# Antibody variants against a putative endonuclease

The target is a putative endonuclease related to Holliday junction resolvase, from Gammaproteobacteria.

Target sequence: MDGFQFEAFLVEIFQTIGYEVKETKNTADQGADLFVSRFGKNMVIQAKNYSGSVGNAAVQQAISAKAFYGCDEAMVVTNSYYTKSAKELAGTSGVWLIDREGLQSYLDDYNQKLIEVF

Starting antibody Fv, numbered sequentially along each chain: VH: QVQLVQSGAEVKKPGASVKVSCKAFGYTLTFAYIHWVRQAPGQGLEWVGWISSQNGKTNYAQKFQGRVTMTRDTSISTAYMELSRLRSDDTAVYYCARSEFYGGLFDIWGQGTMVTVSS VL: DIQMTQSPSSVSASVGDRVTIACRASESIGNDLNWYQQRPGKAPQLLIYAASSLHSGVPSRFSGSGSGTDFTLTINSLQPEDFATYYCQQSYNDPITFGGGTKLEIK

Predicted structure:
């Protein structure tokens, strides 16, 4: 799955489970790939489709994007895993981290919503 | 439909502990804050604390600090609240409630668990 | 800690009446004020968030207003199913705090 496919996949999942979603233009954004919102609050999301672990740089990008866009929250999402230092930085900075298992949980919620419609 | 289903009513003696469960159906607890709120008979709502289902971080109201422990098991979409050294004024209905990733807004509530503390 | 003061503690009204419930925060909370309805023997349910936004499925006869420290819940054309206790709640800071509640009784 390439980066465009991964972002499209995330858009579909978040929309189906009840979020309003906006994509960004990659060349013009400040480290933001998606915006999601619900209940009058918004969150900036960094999507990282890597074969290896995700480090501090992704968390720092999310922190910077949150500040630049004035979002209420920030999140990094990956199909992989985070380094220990990335987890520590996210914990102190309040950035949400979604790894492969967390993404599987969202996929499970997405499939449940599809079943409920039919 | 997303639901939070809590464990059944408990009757305890002073000094005992109680552990209440809160299981999510139709939605995983991956990004939820689970809050616990209690209501003594005929009284208002009192916040006990929250747990992040993501990383297990907790924040407890000062009056419960040292007596409450909140945990979660994401593999079965369940949060727990354990209250120790029970006393009669802990008699209340205990609710779990979900907020999404930004905290503090309770869009989904469990049905409540009555905990009665009597000698 | 942010204290939430709710008034009145109870109100009796007739079907069709307009009812107003006040909530005051001890310090500014912006619009981070939510309203819940609790029917007898039931869990609270979200009614209004962000001071004035109606939660999904809430009838338009409910409205919220205010910002900062002073907030109001209004029920226009009161219906029999509106018999309940109403709580305001701030979501600005931990610890989360609620108003004392307003019991709405139908005459």
């Amino acid at each position: 799955m390439d980066g465009f496919q991964f972002e499209a996949f995330l858009v579909e999942i978040f929309q189906t489970i009840g979020y309003e979603v906006k994509e960004t233009k990659n060349t013009a954004d400040q480290g933001a790939d998606l915006f999601v919102s619900r209940f009058g609050k918004n969150m900036v999301i960094q999507a990282k489709n890597y074969s290896g672990s995700v480090g501090n740089a992704a968390v720092q990008q999310a922190i910077s994007a949150k500040a630049f866009y004035g979002c209420d929250e920030a999140m990094v999402v990956t199909n992989s895993y985070y380094t220990k230092s990335a987890k520590e930085l996210a914990g102190t900075s309040g950035v949400w981290l979604i790894d492969r298992e967390g993404l599987q949980s969202y996929l499970d919620d997405y499939n449940q919503k599809l079943i409920e419609v039919f | 439909q997303v639901q939070l289903v809590q464990s059944g009513a408990e009757v305890k003696k002073p000094g005992a502990s109680v552990k209440v469960s809160c299981k999510a159906f139709g939605y995983t607890l991956t990004f939820a804050y689970i809050h616990w709120v209690r209501q003594a008979p005929g009284q208002g709502l009192e916040w006990v604390g929250w747990i992040s289902s993501q990383n297990g971080k907790t924040n407890y109201a000062q009056k419960f600090q040292g007596r409450v422990t909140m945990t979660r098991d994401t593999s079965i979409s369940t949060a727990y609240m354990e209250l120790s050294r029970l006393r009669s004024d802990d008699t209340a209905v205990y609710y779990c409630a979900r907020s999404e990733f930004y905290g503090g807004l309770f869009d989904i509530w469990g049905q409540g668990t009555m905990v009665t503390v009597s000698s | 800690d942010i204290q939430m003061t709710q008034s009145p503690s109870s109100v009796s009204a007739s079907v069709g009446d307009r009812v107003t419930i006040a909530c005051r925060a001890s310090e500014s909370i912006g619009n981070d004020l939510n309203w819940y309805q609790q029917r007898p023997g039931k869990a609270p349910q979200l009614l209004i968030y962000a001071a004035s936004s109606l939660h999904s499925g809430v009838p338009s006869r409910f409205s919220g207003s205010g910002s900062g420290t002073d907030f109001t819940l209004t029920i226009n054309s009161l219906q029999p199913e509106d018999f309940a206790t109403y709580y305001c709640q701030q979501s600005y800071n931990d610890p989360i705090t609620f108003g004392g509640g307003t019991k709405l009784e139908i005459k």

All structures and binding effects described here are predicted by computation, and none has been measured.

## Heavy CDR3 and CDR1

Trial 1 makes heavy E100Y/Y102D in the starting design, which is the first reference, or best design so far. Heavy Glu100 forms a hydrogen bond to target Tyr19 and a salt bridge to target Arg38, while heavy Tyr102 rests against target Lys41 and Glu73. The pair is predicted to destabilize the complex greatly. The variant cannot be placed reliably on the target, so its contacts are unknown. Losing the salt bridge or putting an acid near target Glu73 could each be costly.

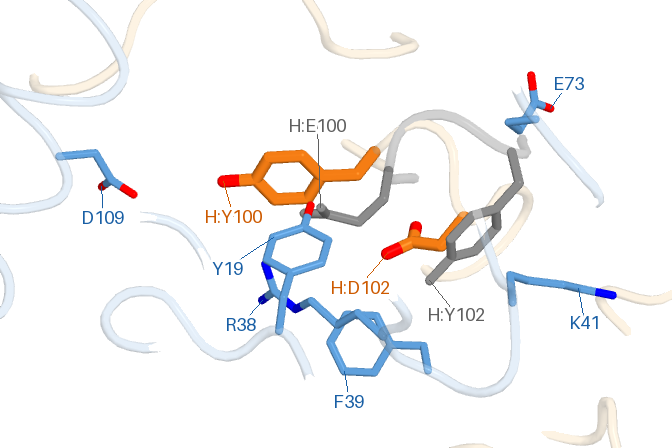
Heavy E100Y/Y102D near target Tyr19, Arg38, Lys41 and Glu73, with old side chains gray, new ones orange and target residues blue. Throughout, dashed lines are the polar contacts of just the one model drawn; the description keeps to bonds found in a majority of the models.

Trial 2, heavy F31I, replaces a ring that touches target Ile98 and Tyr106. The substitution is predicted to stabilize the complex, and this variant becomes the reference. Isoleucine keeps both neighbors and adds target Met75 and Trp96, suggesting that a branched side chain fits this hydrophobic patch better than a flat ring. Other shifts may contribute: heavy Gln54 and Asn55 gain hydrogen bonds to the target backbone, although heavy Phe101 loses contact with target Tyr19 and Trp96.

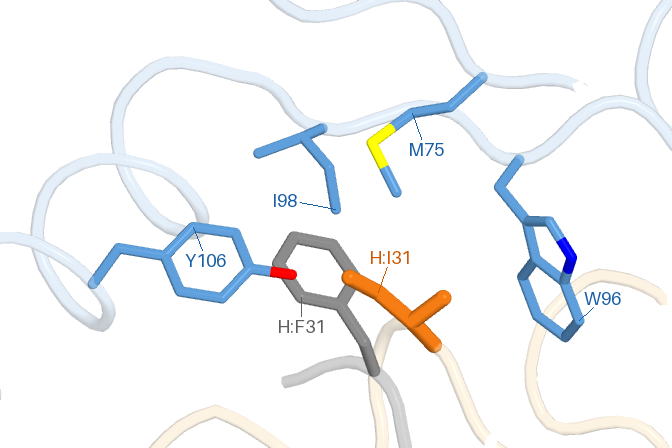
Heavy F31I beside target Met75, Trp96, Ile98 and Tyr106.

In trial 3, heavy F101Y adds a hydroxyl to a ring surrounded by target Arg38, Lys41, Asn42, Met43 and Glu73. A large destabilization is predicted. No dependable binding geometry emerges, but the site may lack room for the hydroxyl, or bury it without a well-placed partner.

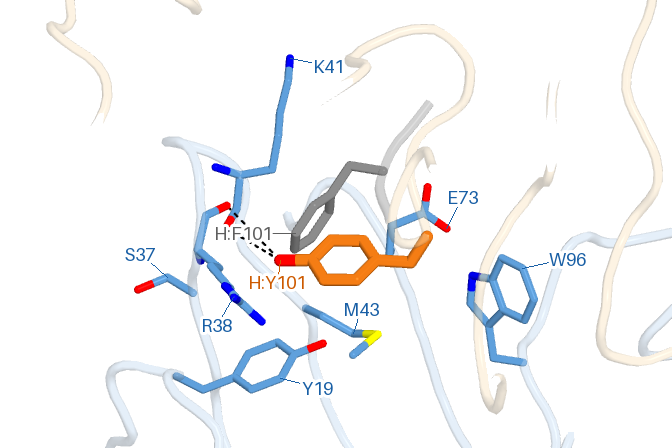
Heavy F101Y among target Tyr19, Arg38, Lys41, Met43 and Glu73.

## Around target Phe39 and Trp96

Trial 4 combines heavy L105M with light D32N. The leucine lies against target Phe39, and the aspartate forms a salt bridge with target Lys41. Together the substitutions are predicted to destabilize the complex. Heavy Met105 still meets target Phe39 and also reaches Lys41, while light Asn32 offers that lysine a neutral hydrogen bond. The lost charge pairing is a plausible cause, though methionine's flexibility could also carry a cost.

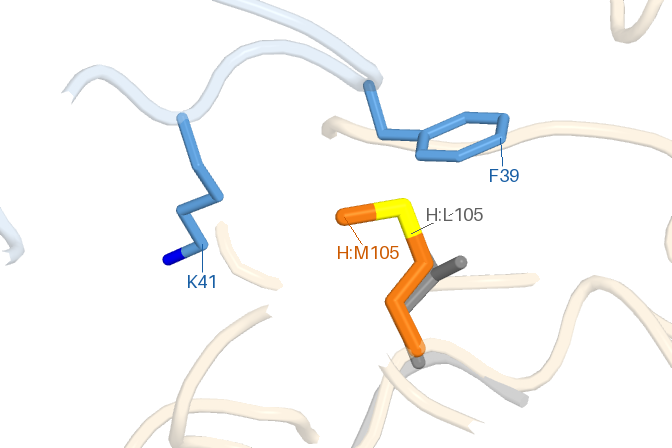
Heavy L105M with target Phe39 and Lys41.

Trial 5 pairs heavy Q54M with light H55I. The glutamine touches target Trp96 and hydrogen-bonds to the backbone of target Val95 and Leu97; the histidine touches target Phe39. The complex is predicted to be less stable. Heavy Met54 contacts target Val95 and Trp96, and light Ile55 stays against target Phe39, but the backbone hydrogen bonds disappear. That stretch of target backbone probably prefers a polar partner, although the light substitution may share responsibility.

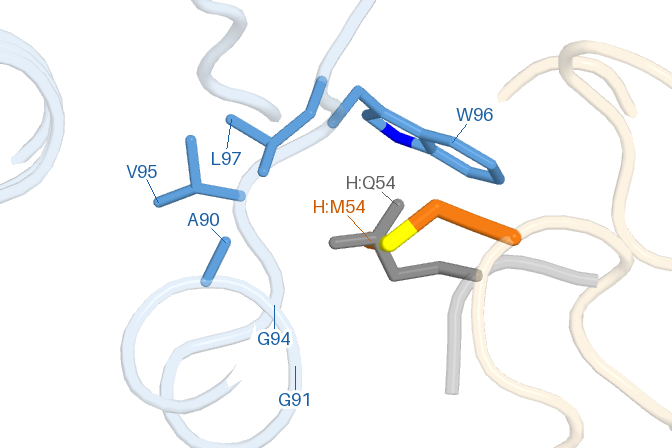
Heavy Q54M alongside target Val95, Trp96 and Leu97.

## The target helix and the light framework

Trial 6, heavy G26E, adds a side chain where glycine makes no lasting target contact. It is predicted to destabilize the complex. The glutamate only grazes Asp109 and Gln112 on a target helix, and heavy Tyr27 loses contact with target Tyr106. An acid near target Asp109 may be repelled, or the loop may need glycine's backbone freedom.

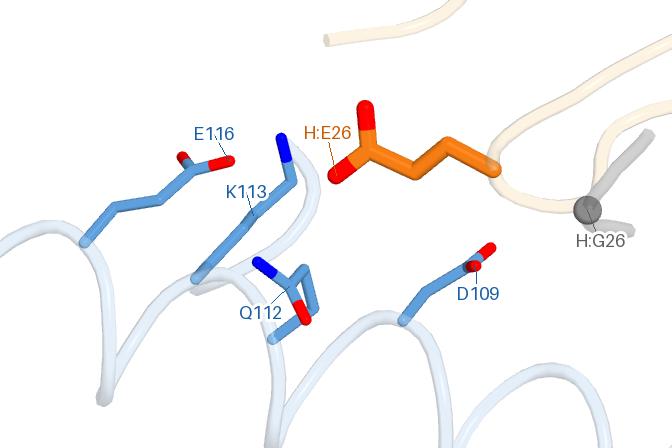
Heavy G26E near target Asp109, Gln112, Lys113 and Glu116.

Trial 7 makes light Y49M at a framework position whose ring leans on target Phe39. The prediction is a strongly destabilized complex. The variant's placement is too uncertain to assign contacts. A flexible methionine probably cannot replace the broad aromatic surface, a reminder that framework residues can belong to an interface.

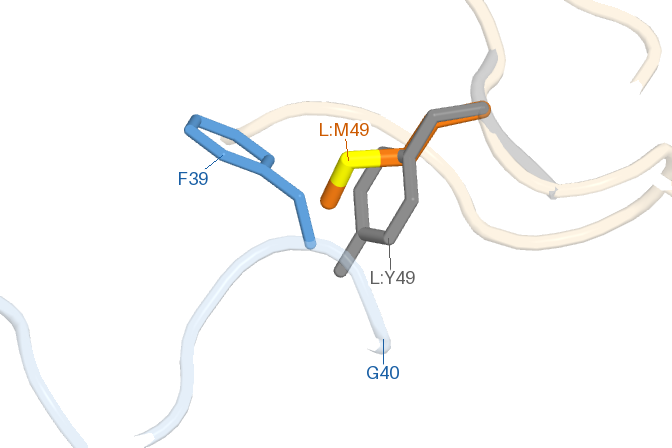
Light Y49M, overlaid on the reference pose, beside target Phe39 and Gly40.

## Around target Tyr19 and Glu73

Trial 8 is heavy T30W/E100F. The threonine only brushes target Trp96 and Ile98, whereas the glutamate bonds to target Tyr19 and Arg38. This combination is predicted to destabilize the complex. Heavy Trp30 spreads over target Phe14, Ile98, Gly102 and Tyr106, and heavy Phe100 lies against target Arg38 and Phe39. The added packing may not repay the lost polar bonds. That reading agrees with trial 1, though neither trial isolates heavy position 100.

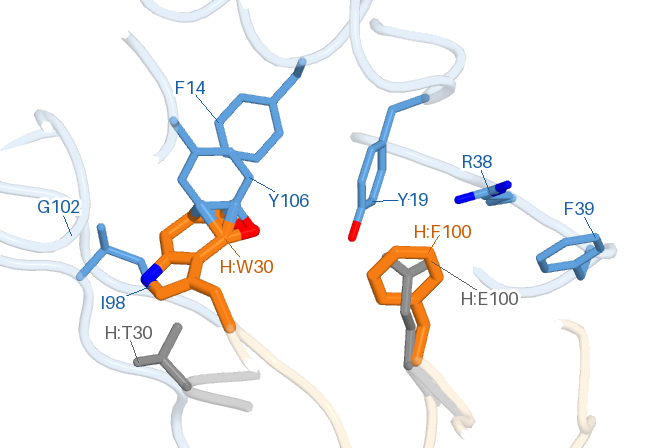
Heavy T30W/E100F with target Phe14, Tyr19, Arg38, Phe39, Ile98 and Tyr106.

Trial 9 makes heavy I31R/L105P. The isoleucine sits among target Met75, Trp96, Ile98 and Tyr106, and the leucine touches target Phe39. The pair is predicted to stabilize the complex, and both substitutions enter the reference. Heavy Arg31 runs along target Met43 and Trp96, hydrogen-bonds to target Tyr19 and forms a salt bridge with target Glu73. Heavy Pro105 keeps the contact with target Phe39.

Arginine may suit this site because its long hydrocarbon stem can pack while its charged tip reaches partners that neither phenylalanine nor isoleucine can bond with. Proline may stiffen the loop, and the two contributions cannot be separated.

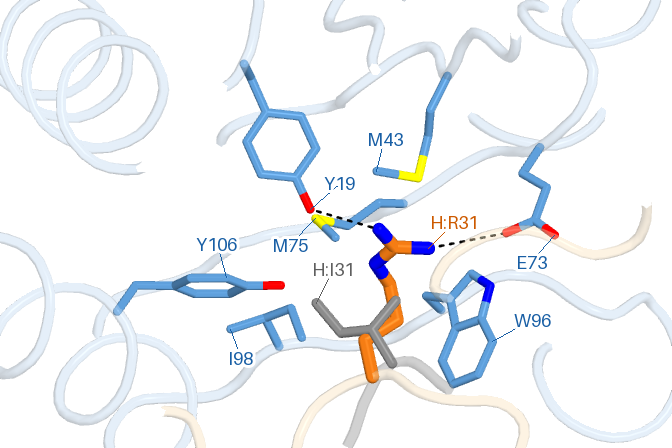
Heavy I31R among target Tyr19, Met43, Glu73 and Trp96.

In trial 10, heavy F101G removes a ring that now contacts target Tyr19, Arg38, Lys41, Asn42 and Glu73. This is predicted to destabilize the complex severely. Glycine makes only faint contact with target Glu73 and Trp96, and heavy Arg31 and Tyr33 lose their hydrogen bonds to target Tyr19 and Glu73, respectively. Together with trial 3, this suggests a closely fitted pocket that glycine leaves empty and tyrosine cannot comfortably occupy.

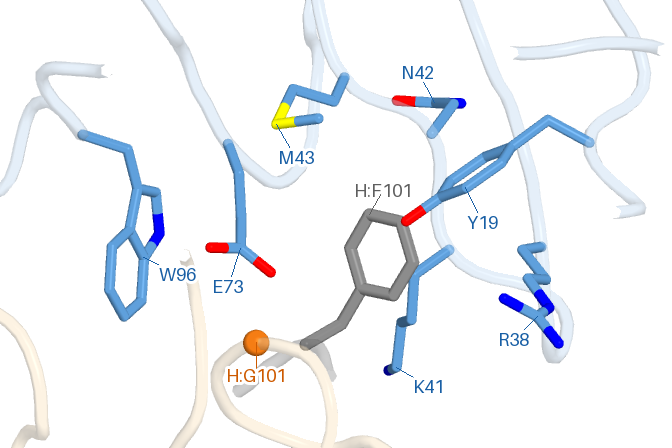
Heavy F101G with target Tyr19, Arg38, Lys41, Asn42 and Glu73.

## The heavy loops along the target helix and strands

Trial 11 is heavy Y27R/S52N. The tyrosine touches target Ile17 and Asp109, and the serine scarcely reaches target Trp96. Stabilization is predicted, so this variant becomes the reference. Heavy Arg27 forms a salt bridge with target Asp109, and heavy Asn52 settles against target Trp96. Either gain, or both, may outweigh the apparent costs: the new arginine lies near the like charge of target Arg38, and heavy Gln54 and Asn55 lose hydrogen bonds to the backbone of target Val95 and Gly91.

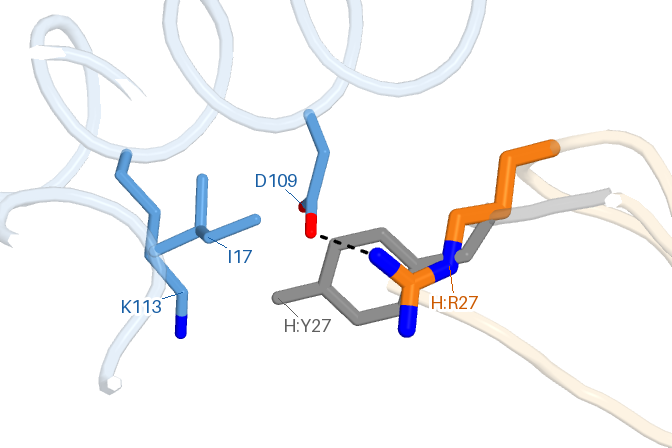
Heavy Y27R near target Ile17, Asp109 and Lys113.

Trial 12 makes heavy E100D/G104P. The glutamate bonds to target Tyr19 and Arg38 and now also touches Phe39, while the glycine just skims target Lys41. These substitutions are predicted to destabilize the complex. Heavy Asp100 keeps the polar bonds but no longer reaches target Phe39. Heavy Pro104 and Tyr102 gain backbone hydrogen bonds with target Lys41, which loses its salt bridge to light Asp32. The shorter acid or the rearrangement around the lysine could explain the result.

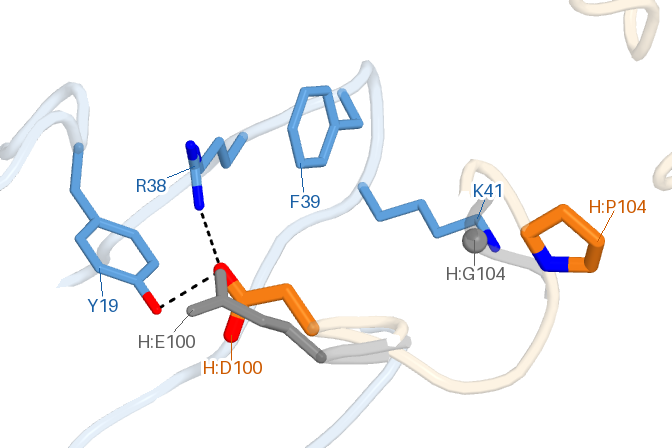
Heavy E100D/G104P beside target Tyr19, Arg38, Phe39 and Lys41.

Trial 13, heavy T30S, trims a methyl group from a residue that now touches target Gly102 and Tyr106 and hydrogen-bonds to target Ser105. Predicted stability is essentially unchanged, and the reference keeps threonine. Serine makes only a glancing contact with target Trp96, and heavy Arg31 loses its contact with target Met43 and its salt bridge to Glu73. The contacts do not explain the neutral outcome, which cautions against giving that salt bridge too much credit.

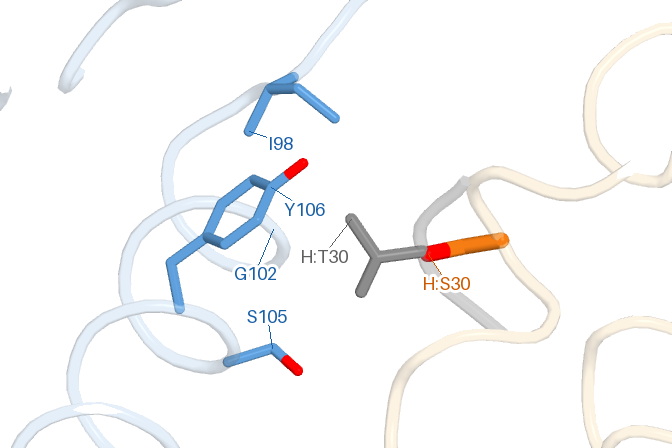
Heavy T30S near target Ile98, Gly102, Ser105 and Tyr106.

Trial 14 is heavy Q54F/P105A. The glutamine lies against target Trp96 and Leu97 and hydrogen-bonds to the latter's backbone; the proline touches target Phe39. The pair is predicted to destabilize the complex. Heavy Phe54 contacts target Ala90, Trp96 and Leu97 without the hydrogen bond. Heavy Ala105 has no consistent target contact, although light Leu46 now meets target Phe39. Losing a polar partner for the backbone may matter, as in trial 5, and so may losing the proline.

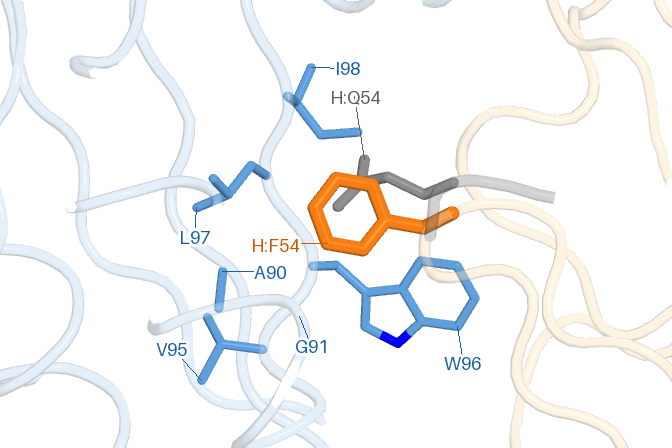
Heavy Q54F alongside target Ala90, Trp96 and Leu97.

## The whole interface

The best design is the reference set in trial 11. It differs from the start by heavy Y27R/F31R/S52N/L105P, which together are predicted to stabilize the complex greatly, and its interface is modelled with confidence.

Final sequence: VH: QVQLVQSGAEVKKPGASVKVSCKAFGRTLTRAYIHWVRQAPGQGLEWVGWINSQNGKTNYAQKFQGRVTMTRDTSISTAYMELSRLRSDDTAVYYCARSEFYGGPFDIWGQGTMVTVSS VL: DIQMTQSPSSVSASVGDRVTIACRASESIGNDLNWYQQRPGKAPQLLIYAASSLHSGVPSRFSGSGSGTDFTLTINSLQPEDFATYYCQQSYNDPITFGGGTKLEIK

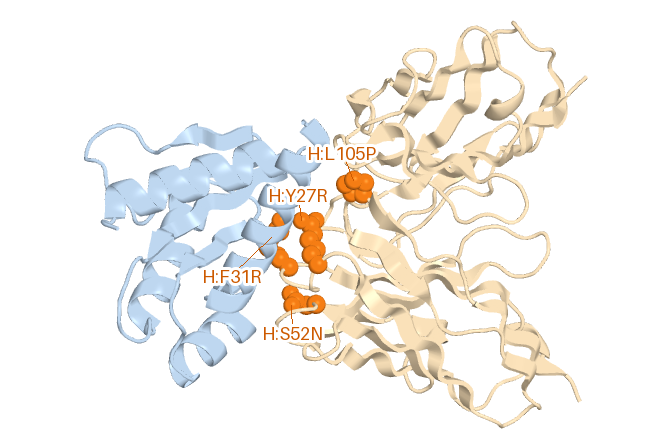
The whole final complex, with the target pale blue, the binder pale orange and side chains that differ from the start as orange spheres.

The predictions most clearly favor phenylalanine at heavy 101, between target Tyr19 and Glu73, and tyrosine at light 49, against target Phe39. At heavy 31, they favor isoleucine over phenylalanine, and arginine further still when it comes with proline at heavy 105.

On the less direct evidence of paired substitutions, they also favor complementary charges: heavy Glu100 for target Arg38, light Asp32 for target Lys41 and heavy Arg27 for target Asp109. Beside target Trp96 they favor amides at heavy 52 and 54, with the latter bonding to the target backbone. Heavy 30 accepts threonine or serine.

The predictions argue against an acid at heavy 26, against even a small addition to the ring at heavy 101, and against trading hydrogen bonds or salt bridges for hydrophobic bulk.